Mutating a minibinder against a GYD domain-containing protein

The target is a GYD domain-containing protein from a Paracoccaceae bacterium.

Target sequence: MKTYIVYGRSNSEYASGMVSKPQNRIDVVKPMLDQFNIKIREFLFTSSESFNFFSIVEAENDSDVEALSAVVFSSGTWDSMHWSRAYDSQEYKKIYEKAHDGVNSYVTSMQLAGDG

Starting minibinder sequence: QSLSERLSPEELERVLRAAAQIQDAFGPPRDEPVDPDDPEQRRRLLALAERRYGPIKAFVEIQEARERQ

Here is the predicted structure of the unmutated complex.
Amino acid sequence: MKTYIVYGRSNSEYASGMVSKPQNRIDVVKPMLDQFNIKIREFLFTSSESFNFFSIVEAENDSDVEALSAVVFSSGTWDSMHWSRAYDSQEYKKIYEKAHDGVNSYVTSMQLAGDG
Amino acid sequence: QSLSERLSPEELERVLRAAAQIQDAFGPPRDEPVDPDDPEQRRRLLALAERRYGPIKAFVEIQEARERQ
Repeated sequence: MKTYIVYGRSNSEYASGMVSKPQNRIDVVKPMLDQFNIKIREFLFTSSESFNFFSIVEAENDSDVEALSAVVFSSGTWDSMHWSRAYDSQEYKKIYEKAHDGVNSYVTSMQLAGDG
Repeated sequence: QSLSERLSPEELERVLRAAAQIQDAFGPPRDEPVDPDDPEQRRRLLALAERRYGPIKAFVEIQEARERQ
């Protein structure tokens, strides 16, 4: 299972529905995400200018998250919907260890060629 | 051509039910579930499906794959 952030901005029509009938949206969303084999870790609403919804989810494949994002956006009440892979701190260190190894290999090759 | 002309009645019904589920989960919050048999709501779902057929069809395919498992 991989970790992803999924976030976006719902429009005024969404807000009007929530004001008219306040409800806990995770109860409605969770069964749909189960059909994508996507598990919710965090499901949050916020007052940022750029986005008003933010979530952390787990899925096996990037394509499942891409499909979910497209389906959410297809509802017509979201001005934006985005996702990206997310890495915990240990995973992030390992990513930079790979980069370190790659840079060192190139730098050493260039130094040997230039010194020779 | 419109979806009602390109799809069989069974395919169209499946697409409209999927669109209704998408609207319930991710569209404007409502008191009652979207009713694809209500003529006005059905017209709106068809218009949505015309604009967003690709993602809705992809959702239908996910549902069908789960049914086979």

All structures and binding effects described here were predicted by computation, not measured in a laboratory.

Histidine in place of Ile22, in the binder's first helix, was predicted to disfavor binding. Neither this mutant nor the starting design could be placed reliably on the target, so no contacts explained the difference. The starting design remained the current lead.

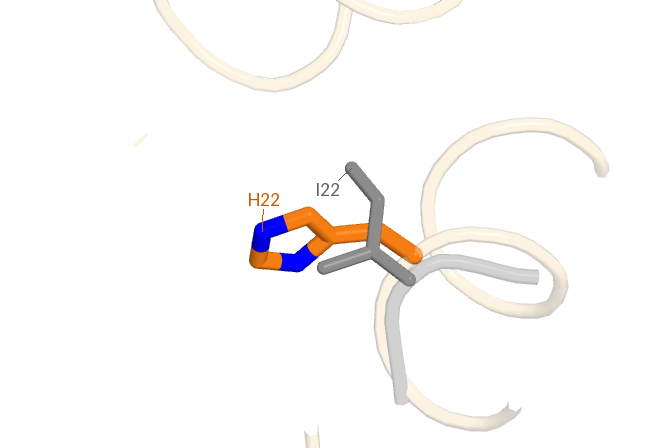
Histidine in place of Ile22, with the old binder overlaid on the new pose, the old side chain gray and the new one orange; target residues, blue in these close-ups, are too distant to appear. Throughout, dashed lines are the polar contacts of just the one model drawn; the discussion ignores those that don't recur across predictions.

With arginine in place of Gln23 in the first helix and histidine in place of Arg52 in the second, the modelled binder far outbound the current lead. A well-defined pose emerged. Arg23 formed a salt bridge with the target's Glu13 and a hydrogen bond to the backbone of its Ser75, while His52 rested against the target's Phe73 and Ser74. Neither mutation could be credited alone, and both were carried forward.

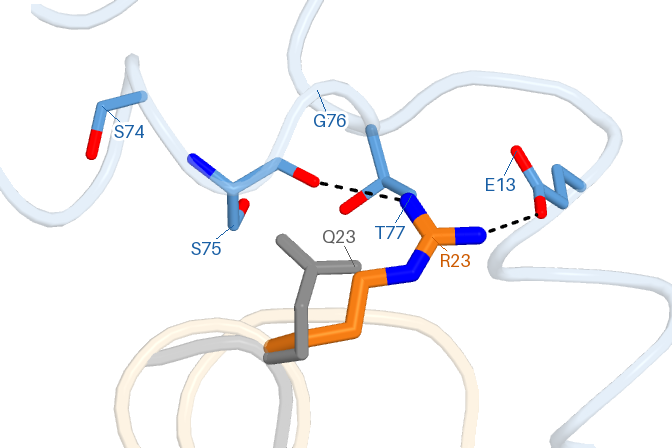
Arginine in place of Gln23, with target residues Glu13 and Ser74 to Thr77.

Substituting glycine for Pro28 in the loop and tyrosine for Leu48 in the second helix sharply reduced predicted affinity. Pro28 had lain against the target's Glu13 and Thr77, and Leu48 against its Ser74 and Ser75, but the mutant had no dependable pose. A looser loop or an oversized ring could have been responsible. The pair was discarded.

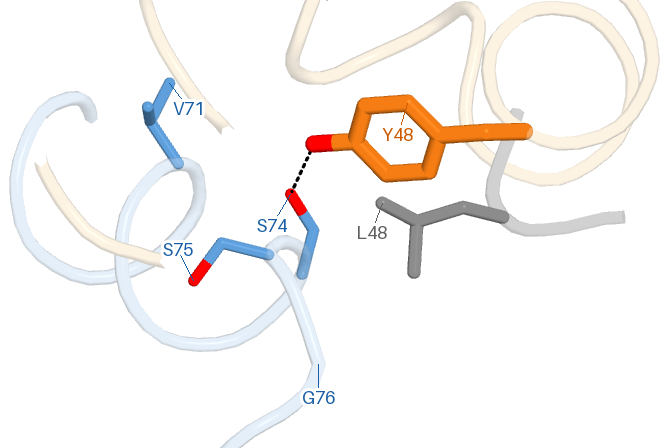
Tyrosine in place of Leu48, with target residues Val71, Ser74, Ser75 and Gly76.

Engineered into the current lead, lysine in place of Arg23 greatly loosened computed binding. Arginine's bonds to the target's Glu13 and Ser75 disappeared, and lysine found no lasting partner. The binder's His52 also lost touch with the target's Phe73. Positive charge was evidently not enough: arginine's longer reach and broad guanidinium group probably let it hold an acid and a backbone carbonyl at once.

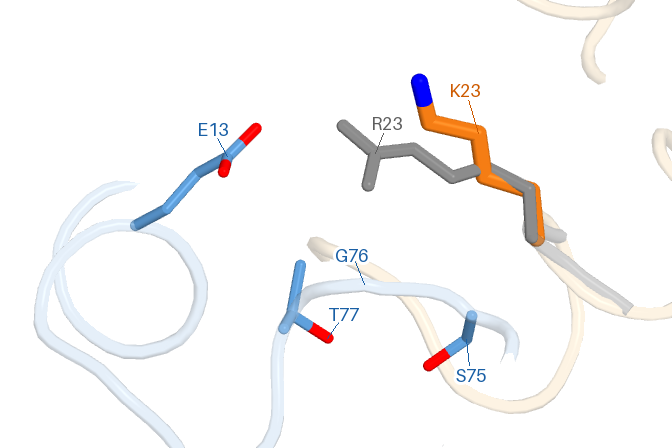
Lysine in place of Arg23, with target residues Glu13, Ser75, Gly76 and Thr77.

A mutant with methionine in place of Gln21 and valine in place of Phe59 was expected to be far less able to bind. Gln21, in the first helix, had only grazed the target's Met32, whereas Phe59, in the second, had covered its Met32, Gln35 and Phe36. The pose became uncertain. Losing the aromatic ring was a plausible cause, though the two mutations could not be separated, and neither was kept.

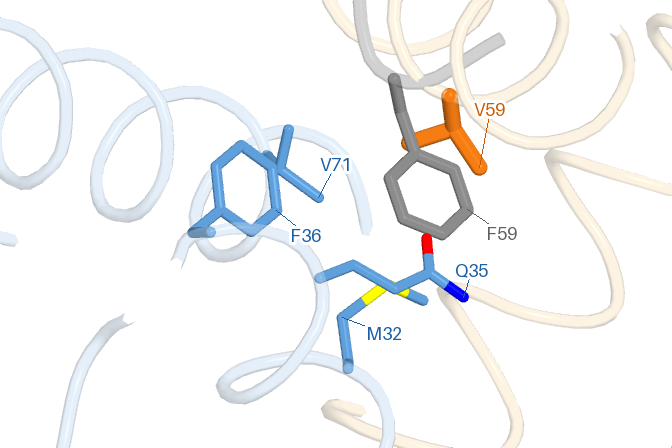
Valine in place of Phe59, with target residues Met32, Gln35, Phe36 and Val71.

The predicted effect of glutamate in place of Pro29, judged against the current lead, was a large reduction in binding. This loop proline had nestled among the target's Gly17, Met18, Gln23 and Arg25, and the mutant could no longer be docked with confidence. A flexible, charged side chain was probably a poor substitute for a compact ring that also stiffened the loop.

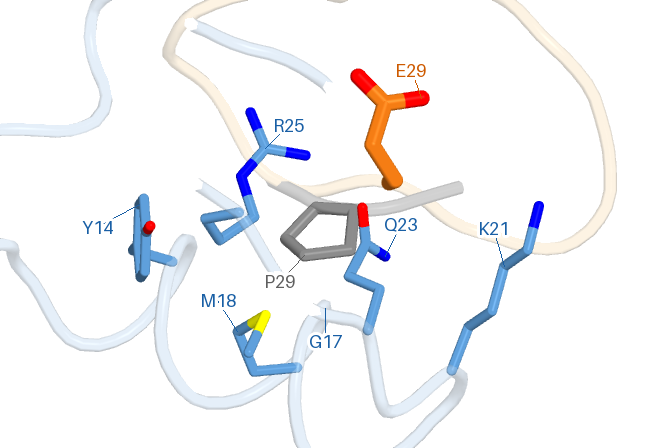
Glutamate in place of Pro29, with target residues including Gly17, Met18, Gln23 and Arg25.

Asparagine in place of Phe59 strongly disfavored binding in the model. Phenylalanine's close fit against the target's Met32, Gln35 and Phe36 gave way to glancing contact with those residues and Val71. The binder's Arg66 gained a hydrogen bond to the backbone of the target's Gln35, but this apparently could not make up for a small polar group on a largely hydrophobic patch.

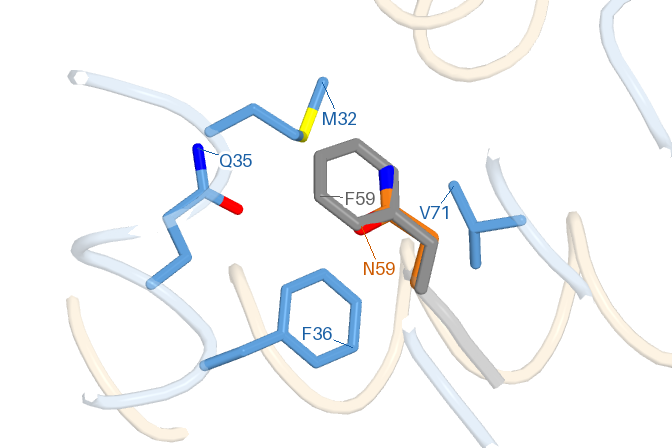
Asparagine in place of Phe59, with target residues Met32, Gln35, Phe36 and Val71.

With methionine in place of Leu48, the binder was predicted to underperform the current lead. Methionine only brushed the target's Ser74 and Ser75, where leucine had sat snugly, and the binder's His52 lost contact with the target's Phe73. New hydrogen bonds from the binder's Gln63 and Arg66 did not compensate. Leucine's particular shape seemed to matter more than hydrophobicity alone.

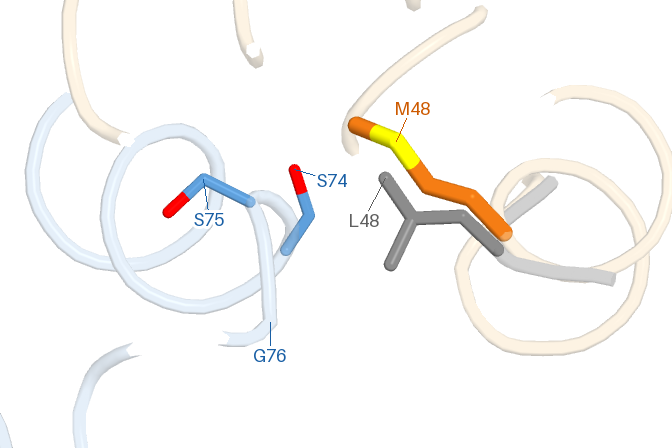
Methionine in place of Leu48, with target residues Ser74, Ser75 and Gly76.

Substituting tryptophan for Arg66, near the end of the second helix, enhanced predicted affinity. Arginine had leaned on the target's Gln35, while tryptophan spanned both Asp34 and Gln35. The binder's Phe59 also traded contact with the target's Gln35 for its Val71. The broad indole ring probably covered this edge of the site more fully, and the mutant became the current lead.

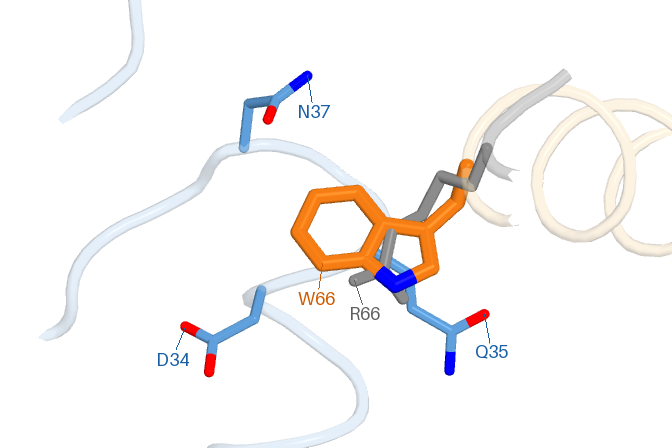
Tryptophan in place of Arg66, with target residues Asp34, Gln35 and Asn37.

Introduced into this lead, threonine in place of Pro29 loosened modelled binding. Of proline's contacts with the target's Gly17, Met18, Gln23 and Arg25, only a faint one with Gly17 survived. Neighboring contacts were rearranged, and the binder's Gly27 lost its backbone hydrogen bond to the target's Arg25. As with glutamate, the result suggested that proline both filled this niche and shaped the loop.

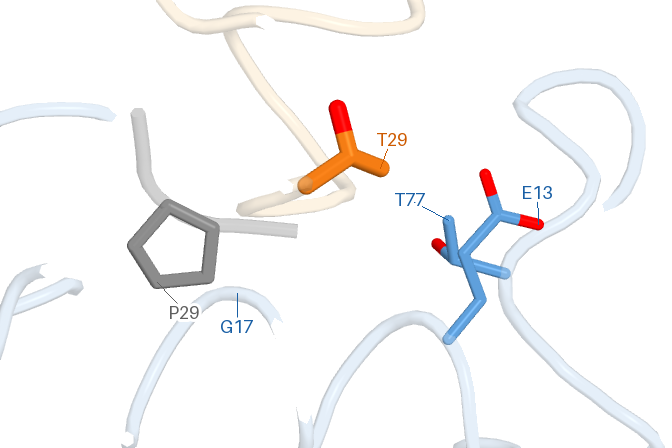
Threonine in place of Pro29, with the old binder overlaid on the new pose and target residues Glu13, Gly17 and Thr77.

Glycine in place of Pro28, this time alone, was predicted to leave the binder better able to bind. Proline's contacts with the target's Glu13 and Thr77 gave way to light ones with Tyr14, Arg25 and Thr77. The binder's Gly27 switched its backbone hydrogen bond from the target's Arg25 to Thr77, replacing one from the binder's Phe26, which now reached the target's Leu68. The binder's Asp31 also gained a backbone hydrogen bond to the target's Lys21.

Glycine's flexibility may have let the loop settle more comfortably. The result also cast suspicion on Tyr48 in the earlier pair, although that mutant had lacked Trp66. Gly28 joined the current lead.

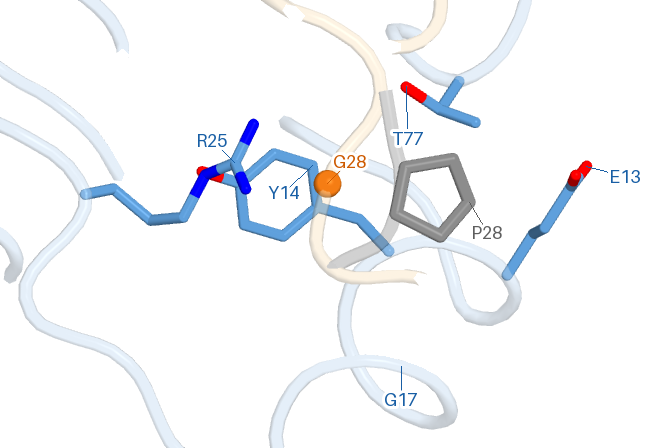
Glycine in place of Pro28, with target residues Glu13, Tyr14, Gly17, Arg25 and Thr77.

The computed effect of phenylalanine in place of Arg44, in the second helix, was roughly neutral. Arginine had formed a salt bridge with the target's Glu13 and a hydrogen bond to the backbone of its Gly76, whereas phenylalanine made no persistent contact. The contacts did not explain why this cost so little, though the binder's Arg23 may have sufficed as a partner for Glu13. Arg44 was retained.

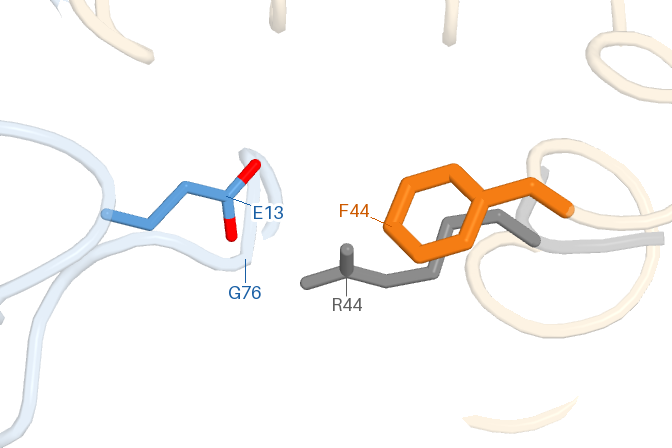
Phenylalanine in place of Arg44, with target residues Glu13 and Gly76.

Glycine in place of Pro55, in the second helix, disfavored binding in the prediction. Proline had fitted against the target's Ala70 and Val71, which glycine scarcely reached, and the binder's neighboring Ile56 lost contact with the target's Ser74. Removing the ring probably left a gap over this nonpolar surface.

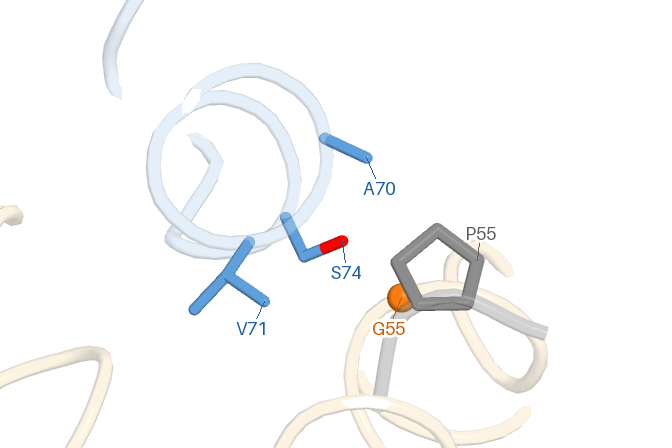
Glycine in place of Pro55, with target residues Ala70, Val71 and Ser74.

With glutamate in place of Asp31 in the loop, the modelled binder roughly matched the current lead. Aspartate's backbone hydrogen bond to the target's Lys21 gave way to a marginal contact. That bond seemed to contribute little, and the longer acid brought no advantage, so Asp31 stayed.

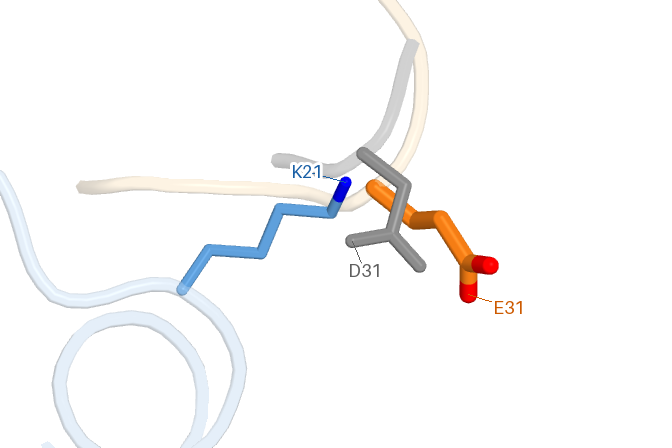
Glutamate in place of Asp31, with target residue Lys21.

Substituting leucine for Ala25 in the first helix and tyrosine for Asp31 greatly reduced predicted affinity. Leucine kept alanine's backbone hydrogen bond to the target's Arg25 and its contact with Met32. Tyrosine left the target's Lys21 to lie against Ser20 and bond to its backbone. Farther off, the binder's Ile62 and Trp66 lost contact with the target's Gln35 and Asp34, respectively. Added bulk may have shifted the binder, but neither mutation could be singled out, and both were dropped.

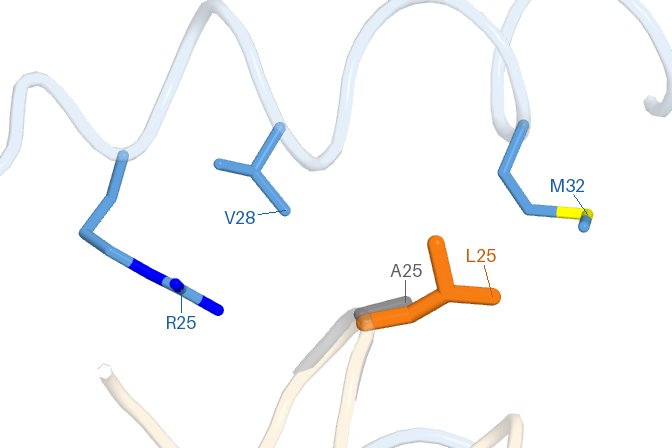
Leucine in place of Ala25, with target residues Arg25, Val28 and Met32.

Built into the current lead, tryptophan in place of Ala25 markedly loosened computed binding. The bond to the target's Arg25 and the contact with its Met32 persisted, but the binder's Trp66 again parted from the target's Asp34. These small changes did not fully explain so large a loss. Taken with the leucine mutant, it hinted that this position had little room to spare.

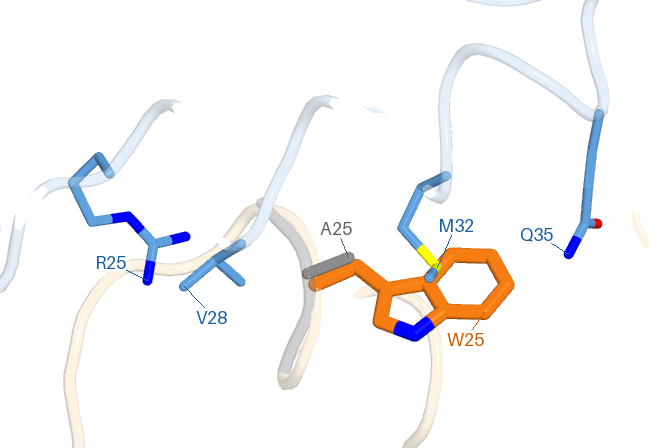
Tryptophan in place of Ala25, with target residues Arg25, Val28, Met32 and Gln35.

Isoleucine in place of Phe59 was expected to leave the binder much less able to bind. It kept phenylalanine's contacts with the target's Phe36 and Val71 but missed Met32, and the binder's Arg23 lost its hydrogen bond to the target's Ser75. Together with the valine and asparagine mutants, this suggested that the patch needed the reach and flat face of an aromatic ring.

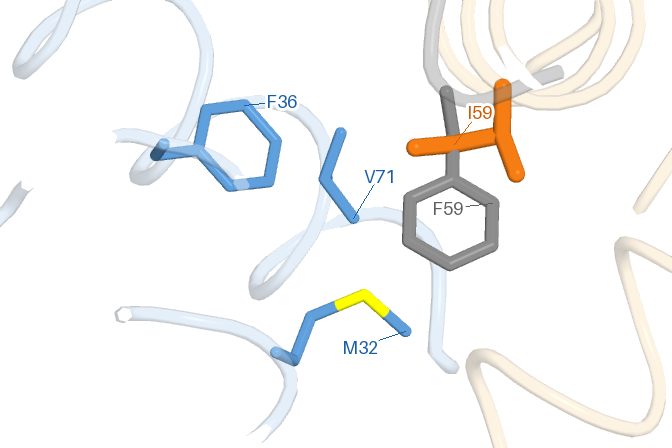
Isoleucine in place of Phe59, with target residues Met32, Phe36 and Val71.

The predicted effect of isoleucine in place of Leu48 was a steep reduction in binding. Leucine had rested on the target's Ser75, while isoleucine merely skimmed Ser74 and Ser75, and the binder's Ile56 lost contact with the target's Ser74. Isoleucine is the same size but branches nearer the backbone, so shape again seemed decisive, consistent with the methionine and tyrosine mutants.

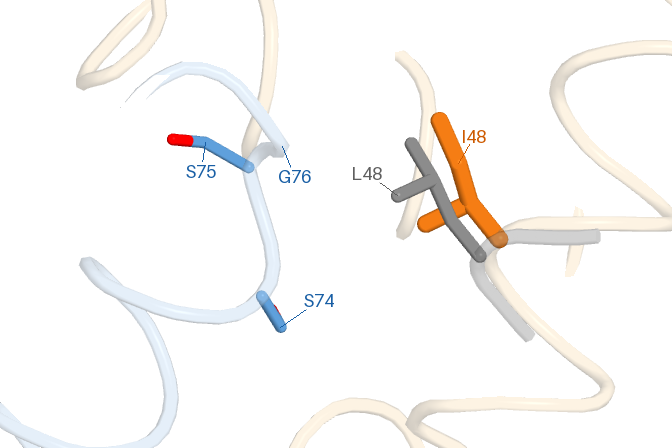
Isoleucine in place of Leu48, with target residues Ser74, Ser75 and Gly76.

The best design overall therefore carried Arg23, Gly28, His52 and Trp66. It was predicted to bind far better than the starting design, with a confidently modelled interface.

Final minibinder sequence: QSLSERLSPEELERVLRAAAQIRDAFGGPRDEPVDPDDPEQRRRLLALAERHYGPIKAFVEIQEAWERQ

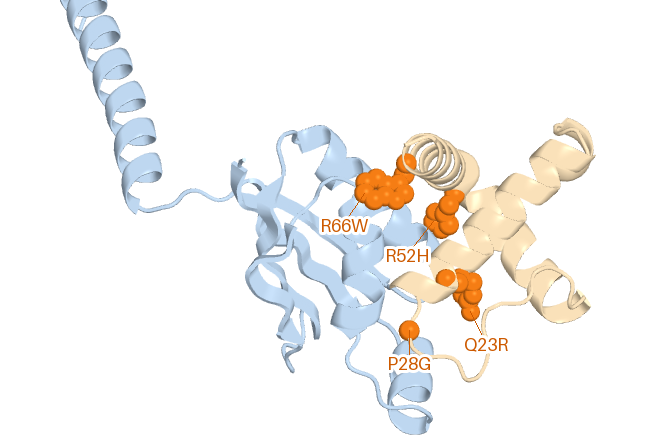
The whole final complex, with the target pale blue, the binder pale orange and side chains that differ from the start as orange spheres.

The predictions favored a binder that covered the target's hydrophobic surface with closely fitting side chains. The binder's Phe59 spanned the target's Met32, Phe36 and Val71, and its Phe26, never mutated, lay among the target's Val29, Met32, Leu33, Leu68, Val71 and Val72. The target's stretch from Ala70 to Ser75 suited leucine at binder position 48 and proline at 55, with His52 alongside, although histidine's own contribution was never isolated. At the edge, the target's Asp34 and Gln35 suited a broad tryptophan ring at binder position 66.

Among polar contacts, the models favored arginine at binder position 23, linking the target's Glu13 and Ser75, while Arg44 and Asp31 each tolerated the single replacement tried. The binder's loop did best with flexible glycine at 28 beside rigid proline at 29. The predictions argued against bulk at 25, lysine at 23, smaller nonaromatic residues at 59, glycine at 55, and even conservative substitutes for Leu48.